# Substitutions in a nanobody against the periplasmic mercury ion-binding protein

Target, periplasmic mercury ion-binding protein: MSHEKTVLRWASVLSLLTAPTWASIQTVMLSVSSMNCPVCPITVKKALNKVPGVSKTNMNFEKRQAIVTFDDAKTSVDALTRATRDAGYPSVLAGSRNE

Starting nanobody, numbered sequentially rather than by an antibody scheme: QVQLVESGGGLVQAGGSLRLSCAASGRTDGILGTGWFRQAQGKEREFVATIRSFDDETYYTNSVKGRFTISRDDATNTVYLQMNSLKPEDTAIYYCAALLRWSPSTFRDPSRYPYWGQGTQVTVSS

The predicted pose of the binder on its target:
């Protein structure tokens, strides 16, 4: 089967500048309990979308959650939570605390 | 802490069916994916199937596509694996596992799962 295709893709890895960026894509859930109004998710989504490396933000107001897809080579969960805090909506990574 | 409890394993003849259940309890609010891995005698634990909790997208290893179906019940925090057309090579201990982060490149890697059930034995006789 396509042994030669597989080998060629590995040979291309000698160019370290072409590492696949999808390998660093992650999705996390943030708990944003401070969203107390129906329009609050708009501000939170805008703040998260401004973070370089964020590619998708889905808000769930009913659960007070943001689901964020991002490139962890460009940003981090800490940058995401800073962005929501700076917008007036402190958040934490869901499942990270001992409650 | 998240606790995962599997059930539904057993002995079945080839061509038969089993339905595995994985009940999650504790702090389940951060779970982004729940899935199944299996470990046959003398082999490494391998990915079988997973379902994402926020959009119900499903993923299967190639050897089970068309035979196994993963699904969720939100009301009971339970994930199911319906296993049809079972073959002797499906014999393994089946483990439920839960993810707190989703990565398209690593969701098949058992080392990325922080929470595991105890496992349930599935034996398919010829």
């Amino acid at each position: 089967m396509s042994h030669e295709k597989t080998v060629l893709r590995w040979a291309s890895v000698l160019s370290l500048l072409t590492a696949p960026t999808w390998a660093s894509i992650q999705t996390v859930m943030l708990s944003v309990s401070s969203m107390n109004c129906p329009v609050c998710p708009i501000t939170v989504k805008k703040a998260l979308n401004k973070v370089p490396g964020v590619s998708k933000t889905n808000m769930n107001f009913e659960k007070r959650q943001a689901i964020v897809t991002f490139d962890d080579a460009k940003t981090s969960v800490d940058a995401l939570t800073r962005a929501t805090r700076d917008a007036g909506y402190p958040s934490v990574l869901a499942g990270s605390r001992n409650e | 802490q998240v606790q995962l409890v599997e059930s539904g394993g057993g002995l079945v003849q080839a061509g038969g069916s089993l339905r595995l259940s994985c009940a999650a309890s504790g702090r389940t609010d951060g779970i982004l994916g729940t899935g199944w891995f299996r470990q046959a005698q003398g082999k490494e634990r391998e990915f079988v199937a997973t379902i994402r909790s926020f959009d119900d997208e499903t993923y299967y290893t190639n050897s089970v596509k068309g035979r196994f179906t993963i699904s969720r019940d939100d009301a009971t925090n339970t994930v199911y694996l319906q296993m049809n057309s079972l073959k002797p090579e499906d014999t393994a201990i089946y483990y439920c596992a839960a993810l707190l982060r989703w990565s398209p490149s690593t969701f098949r890697d058992p080392s990325r799962y922080p929470y595991w059930g105890q496992g349930t034995q599935v034996t398919v006789s010829s």

All structures and outcomes below are model predictions, and none has been measured experimentally.

## CDR3 and CDR2 along the target strands

The first step combines Trp102Gln and Ser105Phe in the binder's CDR3. Trp102 forms a backbone-to-backbone hydrogen bond with target Thr27, and Ser105 grazes target Trp22 and Ala23. Where both are made, predicted affinity falls sharply. No reliable binding mode emerges, neither substitution can be singled out, and both are dropped.

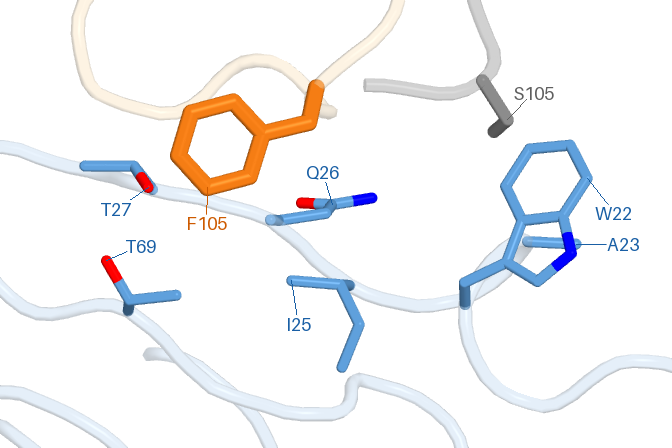
Ser105Phe near target Trp22, Ala23 and Ile25, overlaid on the earlier design's pose, with the old side chain gray, the new one orange and target residues blue. Here and below, any dashes link polar atoms that lie close in one sampled model; some don't hold up in repeat predictions, and the text doesn't count them.

Ser103Ala removes a hydroxyl that hydrogen-bonds to the backbone of target Ile25. Following this substitution, the target is predicted to be bound about as well as before. Alanine only brushes Ile25 and Gln26, suggesting that the bond is dispensable. Serine stays.

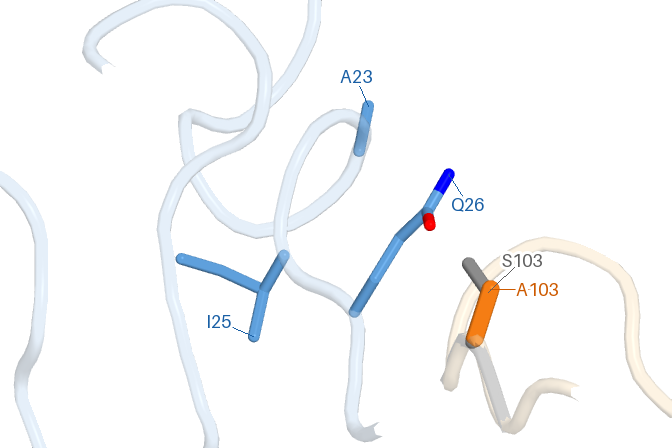
Ser103Ala beside target Ala23, Ile25 and Gln26.

Arg101Tyr and Trp102Leu replace the residues that lie against target Val28 and pair with target Thr27. Grafting them onto the starting design greatly loosens its predicted grip. The model finds no dependable pose, and the pair is discarded. Leucine could make the same backbone bond, so tryptophan may help shape the loop, but its role is not isolated.

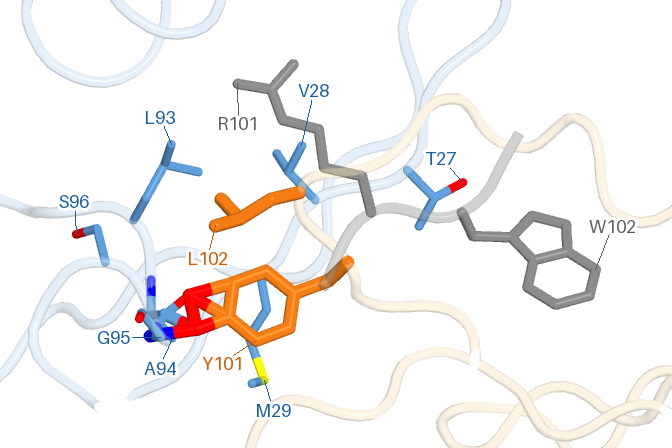
Arg101Tyr and Trp102Leu near target Thr27, Val28 and Leu93.

Phe54Trp enlarges a CDR2 ring resting on target Thr27 and Ile67, while Ser105Ala alters the light contact with target Trp22 and Ala23. The prediction for this pair is enhanced binding. Trp54 keeps the same partners, Ala105 now packs against both of its neighbors, and binder Arg27 comes near target Arg97. Better nonpolar contact at either site could be responsible. Both substitutions are carried forward.

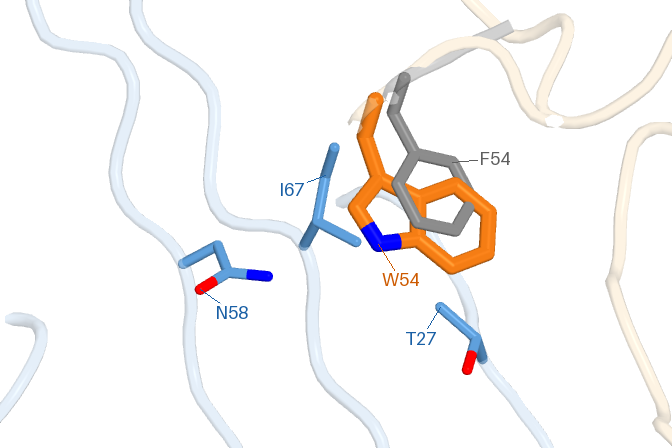
Phe54Trp with target Thr27, Asn58 and Ile67.

## CDR1, CDR3 and the target's C-terminal loop

Arg27His changes a CDR1 residue that lies against target Arg97, a like charge. Where it is made, predicted affinity is preserved. Histidine has no lasting target contact, so lost packing may offset relieved repulsion. It is not adopted.

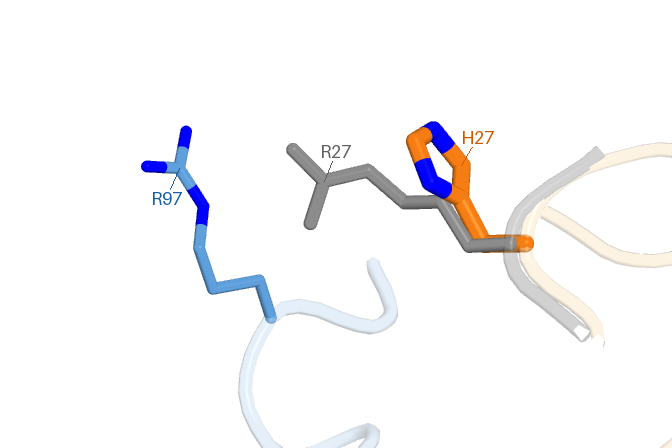
Arg27His near target Arg97.

Leu100Ile and Ser103Asp alter the contact with target Gly95 and the hydrogen bond to target Ile25. Following them, the target is predicted to be bound far worse than by the best design so far. Ile100 scarcely reaches Gly95, Asp103 bonds to target Ser24 and Gln26 instead, and binder Ala105 leaves target Trp22. Either the β-branch or the new charge may disturb CDR3, and neither is kept.

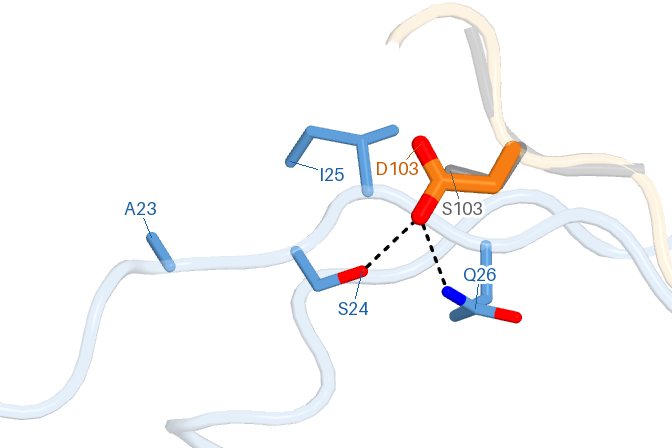
Ser103Asp among target Ala23, Ser24, Ile25 and Gln26.

Leu100His places a polar ring where leucine meets target Gly95. Grafting it onto the best design so far leaves the predicted grip essentially unchanged. Histidine maintains that contact, although binder Ala105 again loses target Trp22. The position apparently does not require an aliphatic side chain, but leucine remains.

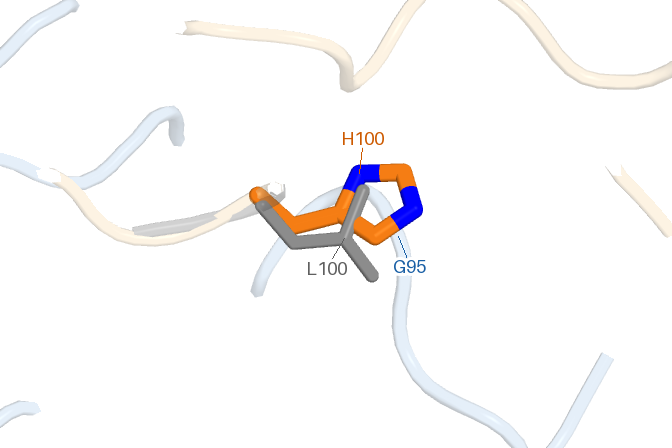
Leu100His against target Gly95.

Arg27Lys keeps a positive charge where arginine abuts target Arg97. The predicted effect on binding is negligible. Lysine only skims target Ser96, Arg97 and Glu99, and is not retained. As with histidine, this suggests that Arg27 contributes little in this design.

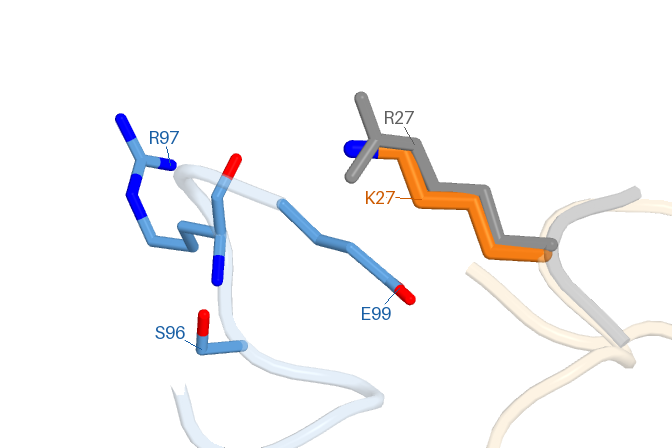
Arg27Lys near target Ser96, Arg97 and Glu99.

Arg101Ala truncates a side chain lying across target Gln26 and Val28. Where it is made, predicted affinity declines. Alanine makes only glancing contact with the strand, and binder Arg27 stops packing against target Arg97. Arginine's long aliphatic stem probably supplies useful surface, and it stays.

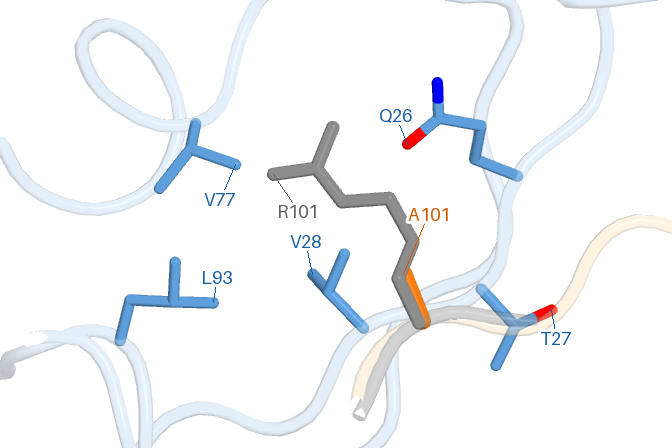
Arg101Ala beside target Gln26, Thr27 and Val28.

Asp29Met changes a CDR1 residue joined to target Gln65 by a backbone hydrogen bond. Following it, the target is predicted to be bound about as well as by the best design so far. Methionine brushes target Met29, Gln65 and the C-terminal loop, while binder Arg27 leaves target Arg97. The carboxylate seems unimportant at this stage, though aspartate is kept.

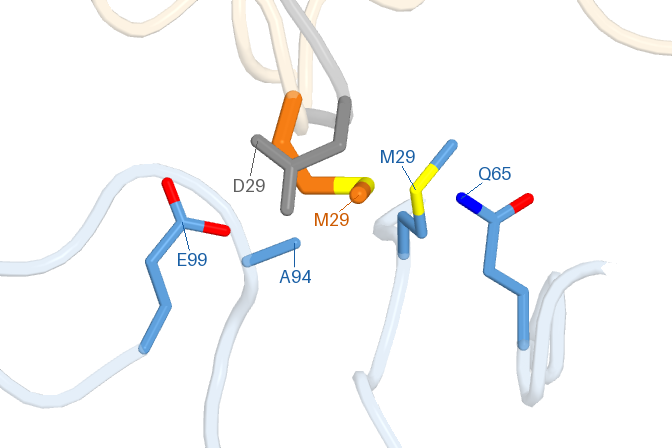
Asp29Met near target Met29, Gln65, Ala94 and Glu99.

## The periphery of CDR3

Tyr115Phe removes the hydroxyl from a residue with no persistent target contact. Grafting it onto the best design so far leaves the predicted grip much the same. Phenylalanine also stays clear of the target, and binder Arg27 loses its packing with target Arg97. Tyrosine is retained.

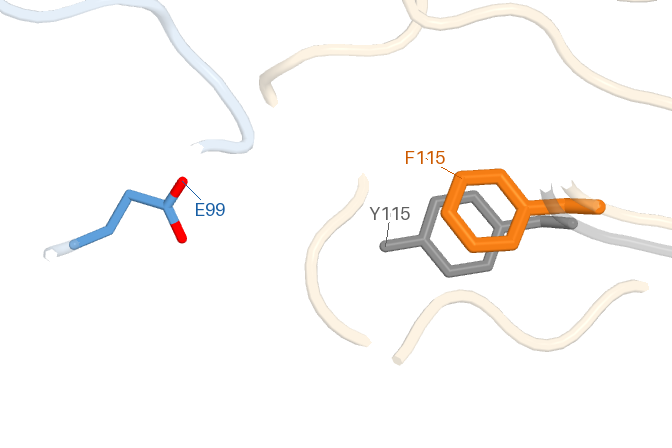
Tyr115Phe with target Glu99.

Tyr115Arg puts a positive charge at the same position. Here the prediction is enhanced binding, and the substitution is carried forward. The contacts do not explain this: Arg115 has no steady partner, and binder Arg27 loses the same packing as it does with phenylalanine. Longer-range attraction to target Glu99 is one possibility.

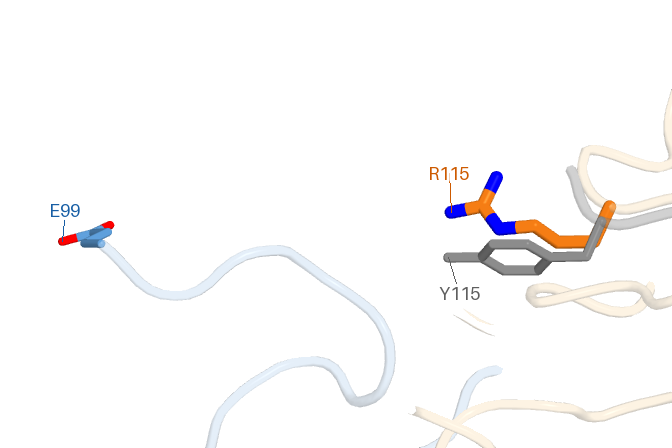
Tyr115Arg with target Glu99.

## CDR1 between the strands and the C-terminal loop

Gly30Leu adds a side chain where glycine only grazes target Met29, Ala94 and Gly95. Where it is made, predicted affinity climbs. Leucine packs against Ala94 and Gly95, and its neighbors adjust. Binder Arg27 forms a salt bridge with target Glu99, Asp29 hydrogen-bonds to target Gln65 through its side chain, and Leu32 reaches target Ile67. Binder Asp74 loses a salt bridge to target Lys63, and Arg101 leaves target Gln26. Leucine probably fills a gap and steadies CDR1, and it joins the best design so far.

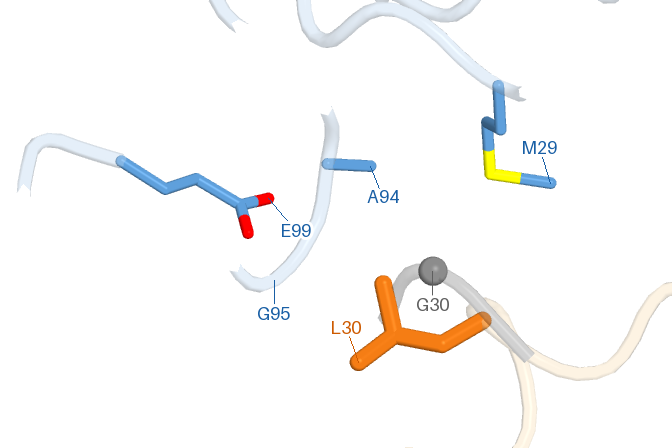
Gly30Leu with target Met29, Ala94, Gly95 and Glu99.

Leu32Pro replaces a side chain nestled among target Thr27, Val28, Met29 and Ile67. Following it, the target is predicted to be bound far worse than by the best design so far. Proline keeps only Met29 and the pose shifts, pulling binder Leu30 off target Gly95 and Pro104 off target Ile25. Its short, rigid ring likely cannot fill leucine's space, and it is discarded.

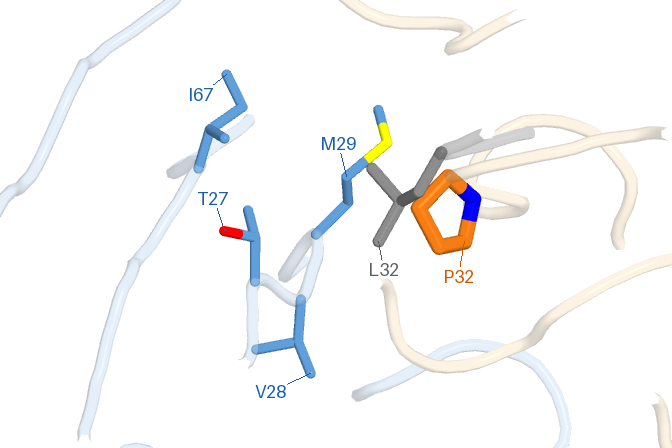
Leu32Pro among target Thr27, Val28, Met29 and Ile67.

Arg27Tyr changes the residue now salt-bridged to target Glu99. Grafting it onto the best design so far greatly loosens the predicted grip. Tyrosine finds no stable partner, and binder Asp29 trades target Gln65 for a salt bridge with Lys63. Position 27 tolerated change earlier, so arginine appears to matter once it pairs with Glu99. It stays.

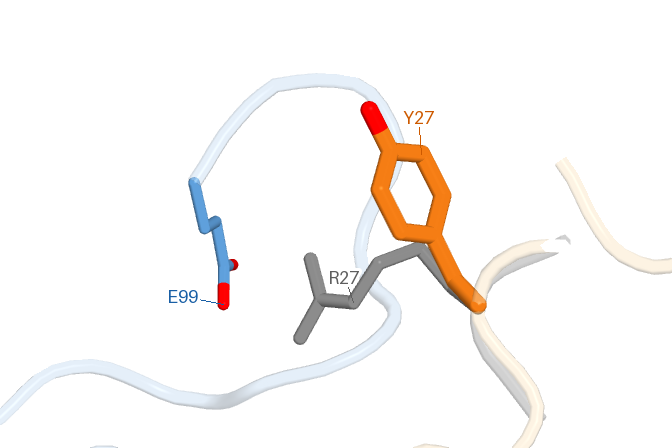
Arg27Tyr near target Glu99.

Leu32Asn places a polar amide where leucine meets target Thr27, Val28, Met29 and Ile67. The prediction is greatly reduced binding. No convincing pose remains, and asparagine is rejected. Together with the proline result, this suggests that the patch needs both leucine's reach and its hydrophobicity.

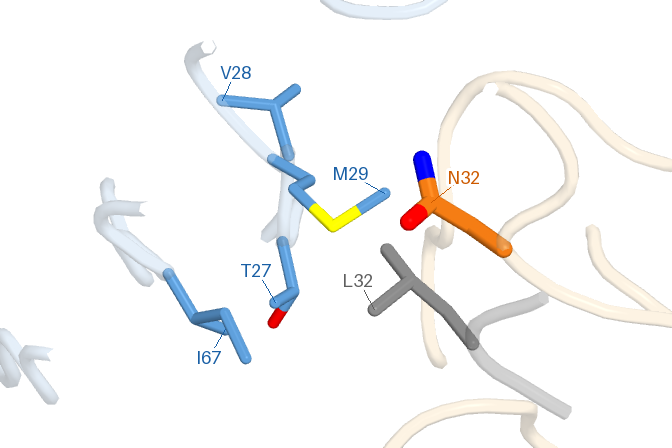
Leu32Asn among target Thr27, Val28, Met29 and Ile67.

## Contacts across CDR1 and CDR3

Arg27Asn and Ala105Met alter the salt bridge to target Glu99 and the packing against target Trp22 and Ala23. Where both are made, predicted affinity drops steeply. Met105 keeps its partners, but Asn27 hardly touches Glu99, and binder Asp29 again turns from target Gln65 to Lys63. The resemblance to Arg27Tyr points to the lost salt bridge, although methionine may contribute. Neither is kept.

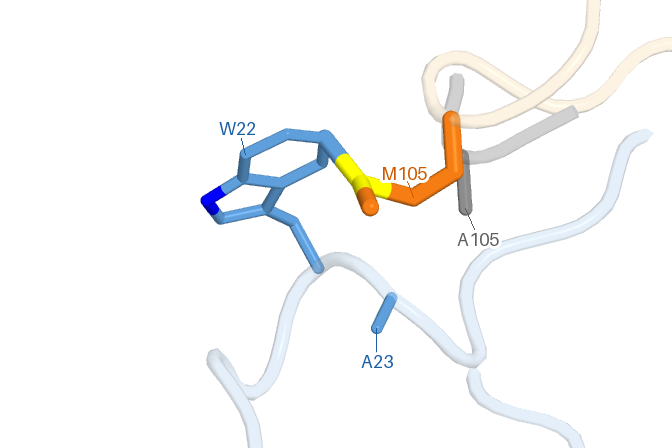
Ala105Met against target Trp22 and Ala23.

Arg101Asn and Ser103Asn replace the residues that rest on target Val28 and bond to the backbone of target Ile25. Following them, the target is predicted to be bound far worse than by the best design so far. Both asparagines make only faint contact, and both are dropped. Shortening residue 101 plausibly contributes, as it does with alanine, but the two effects are not separated.

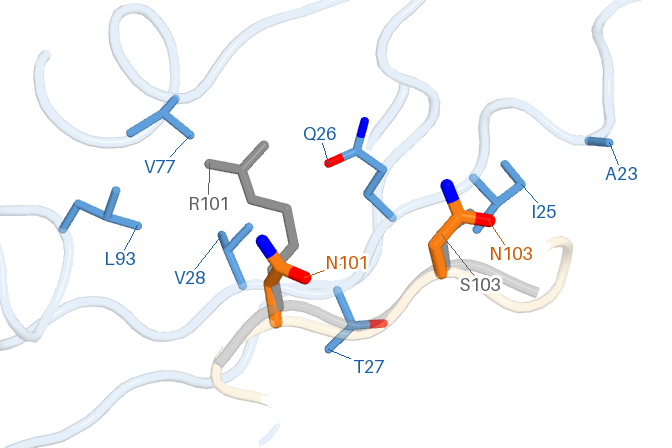
Arg101Asn and Ser103Asn along target Ile25, Gln26, Thr27 and Val28.

Asp29Ser shortens the side chain that hydrogen-bonds to target Gln65. Grafting it onto the best design so far loosens the predicted grip. Serine merely brushes target Met29 and Gln65, and is not adopted. Methionine was tolerated when the bond ran through the backbone, so aspartate may have become useful only after Gly30Leu.

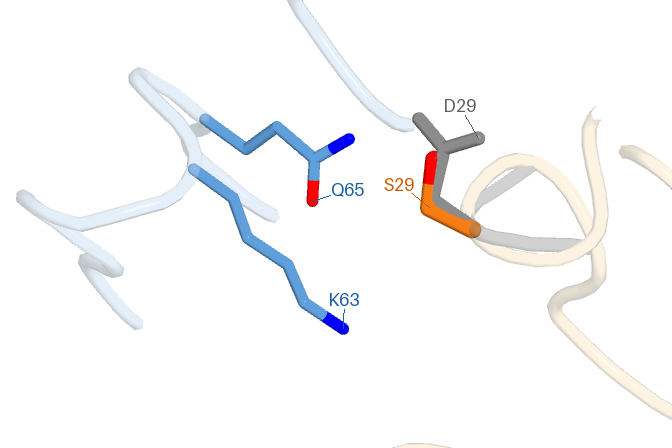
Asp29Ser near target Lys63 and Gln65.

## The resulting interface

The best design overall carries Gly30Leu, Phe54Trp, Ser105Ala and Tyr115Arg. It has a confidently modelled interface and is predicted to bind far better than the starting nanobody.

Its sequence is: QVQLVESGGGLVQAGGSLRLSCAASGRTDLILGTGWFRQAQGKEREFVATIRSWDDETYYTNSVKGRFTISRDDATNTVYLQMNSLKPEDTAIYYCAALLRWSPATFRDPSRYPRWGQGTQVTVSS

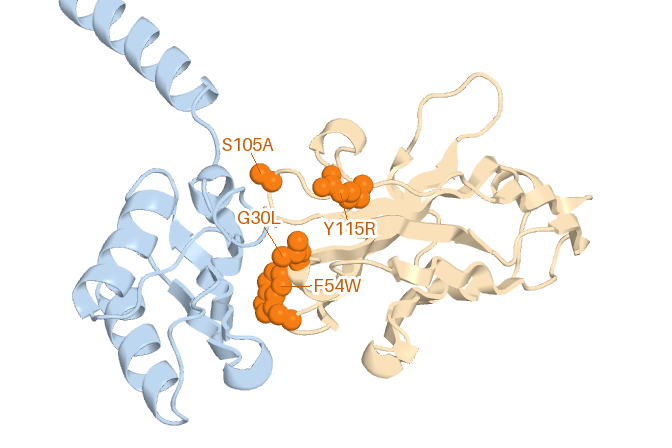
The final complex, with the target pale blue, the binder pale orange and side chains that differ from the start as orange spheres.

The predictions favor nonpolar coverage of target Thr27, Val28, Met29 and Ile67, supplied by binder Leu32, a large aromatic at 54 and the long side chain of Arg101. Leucine at 30 extends this coverage to target Ala94 and Gly95. With it in place, the predictions also favor Arg27 opposite target Glu99 and Asp29 opposite target Gln65. Arginine is preferred at 115, for no evident structural reason.

In CDR3, the favored arrangement keeps Trp102 paired with the backbone of target Thr27 and Pro104 against target Trp22 and Ile25. Small residues suit positions 103 and 105, although larger ones there, like replacements of Trp102, are tried only in pairs.

The predictions argue against proline or a polar amide at 32, a short side chain at 101, and, once Leu30 is present, serine at 29 or an uncharged residue at 27.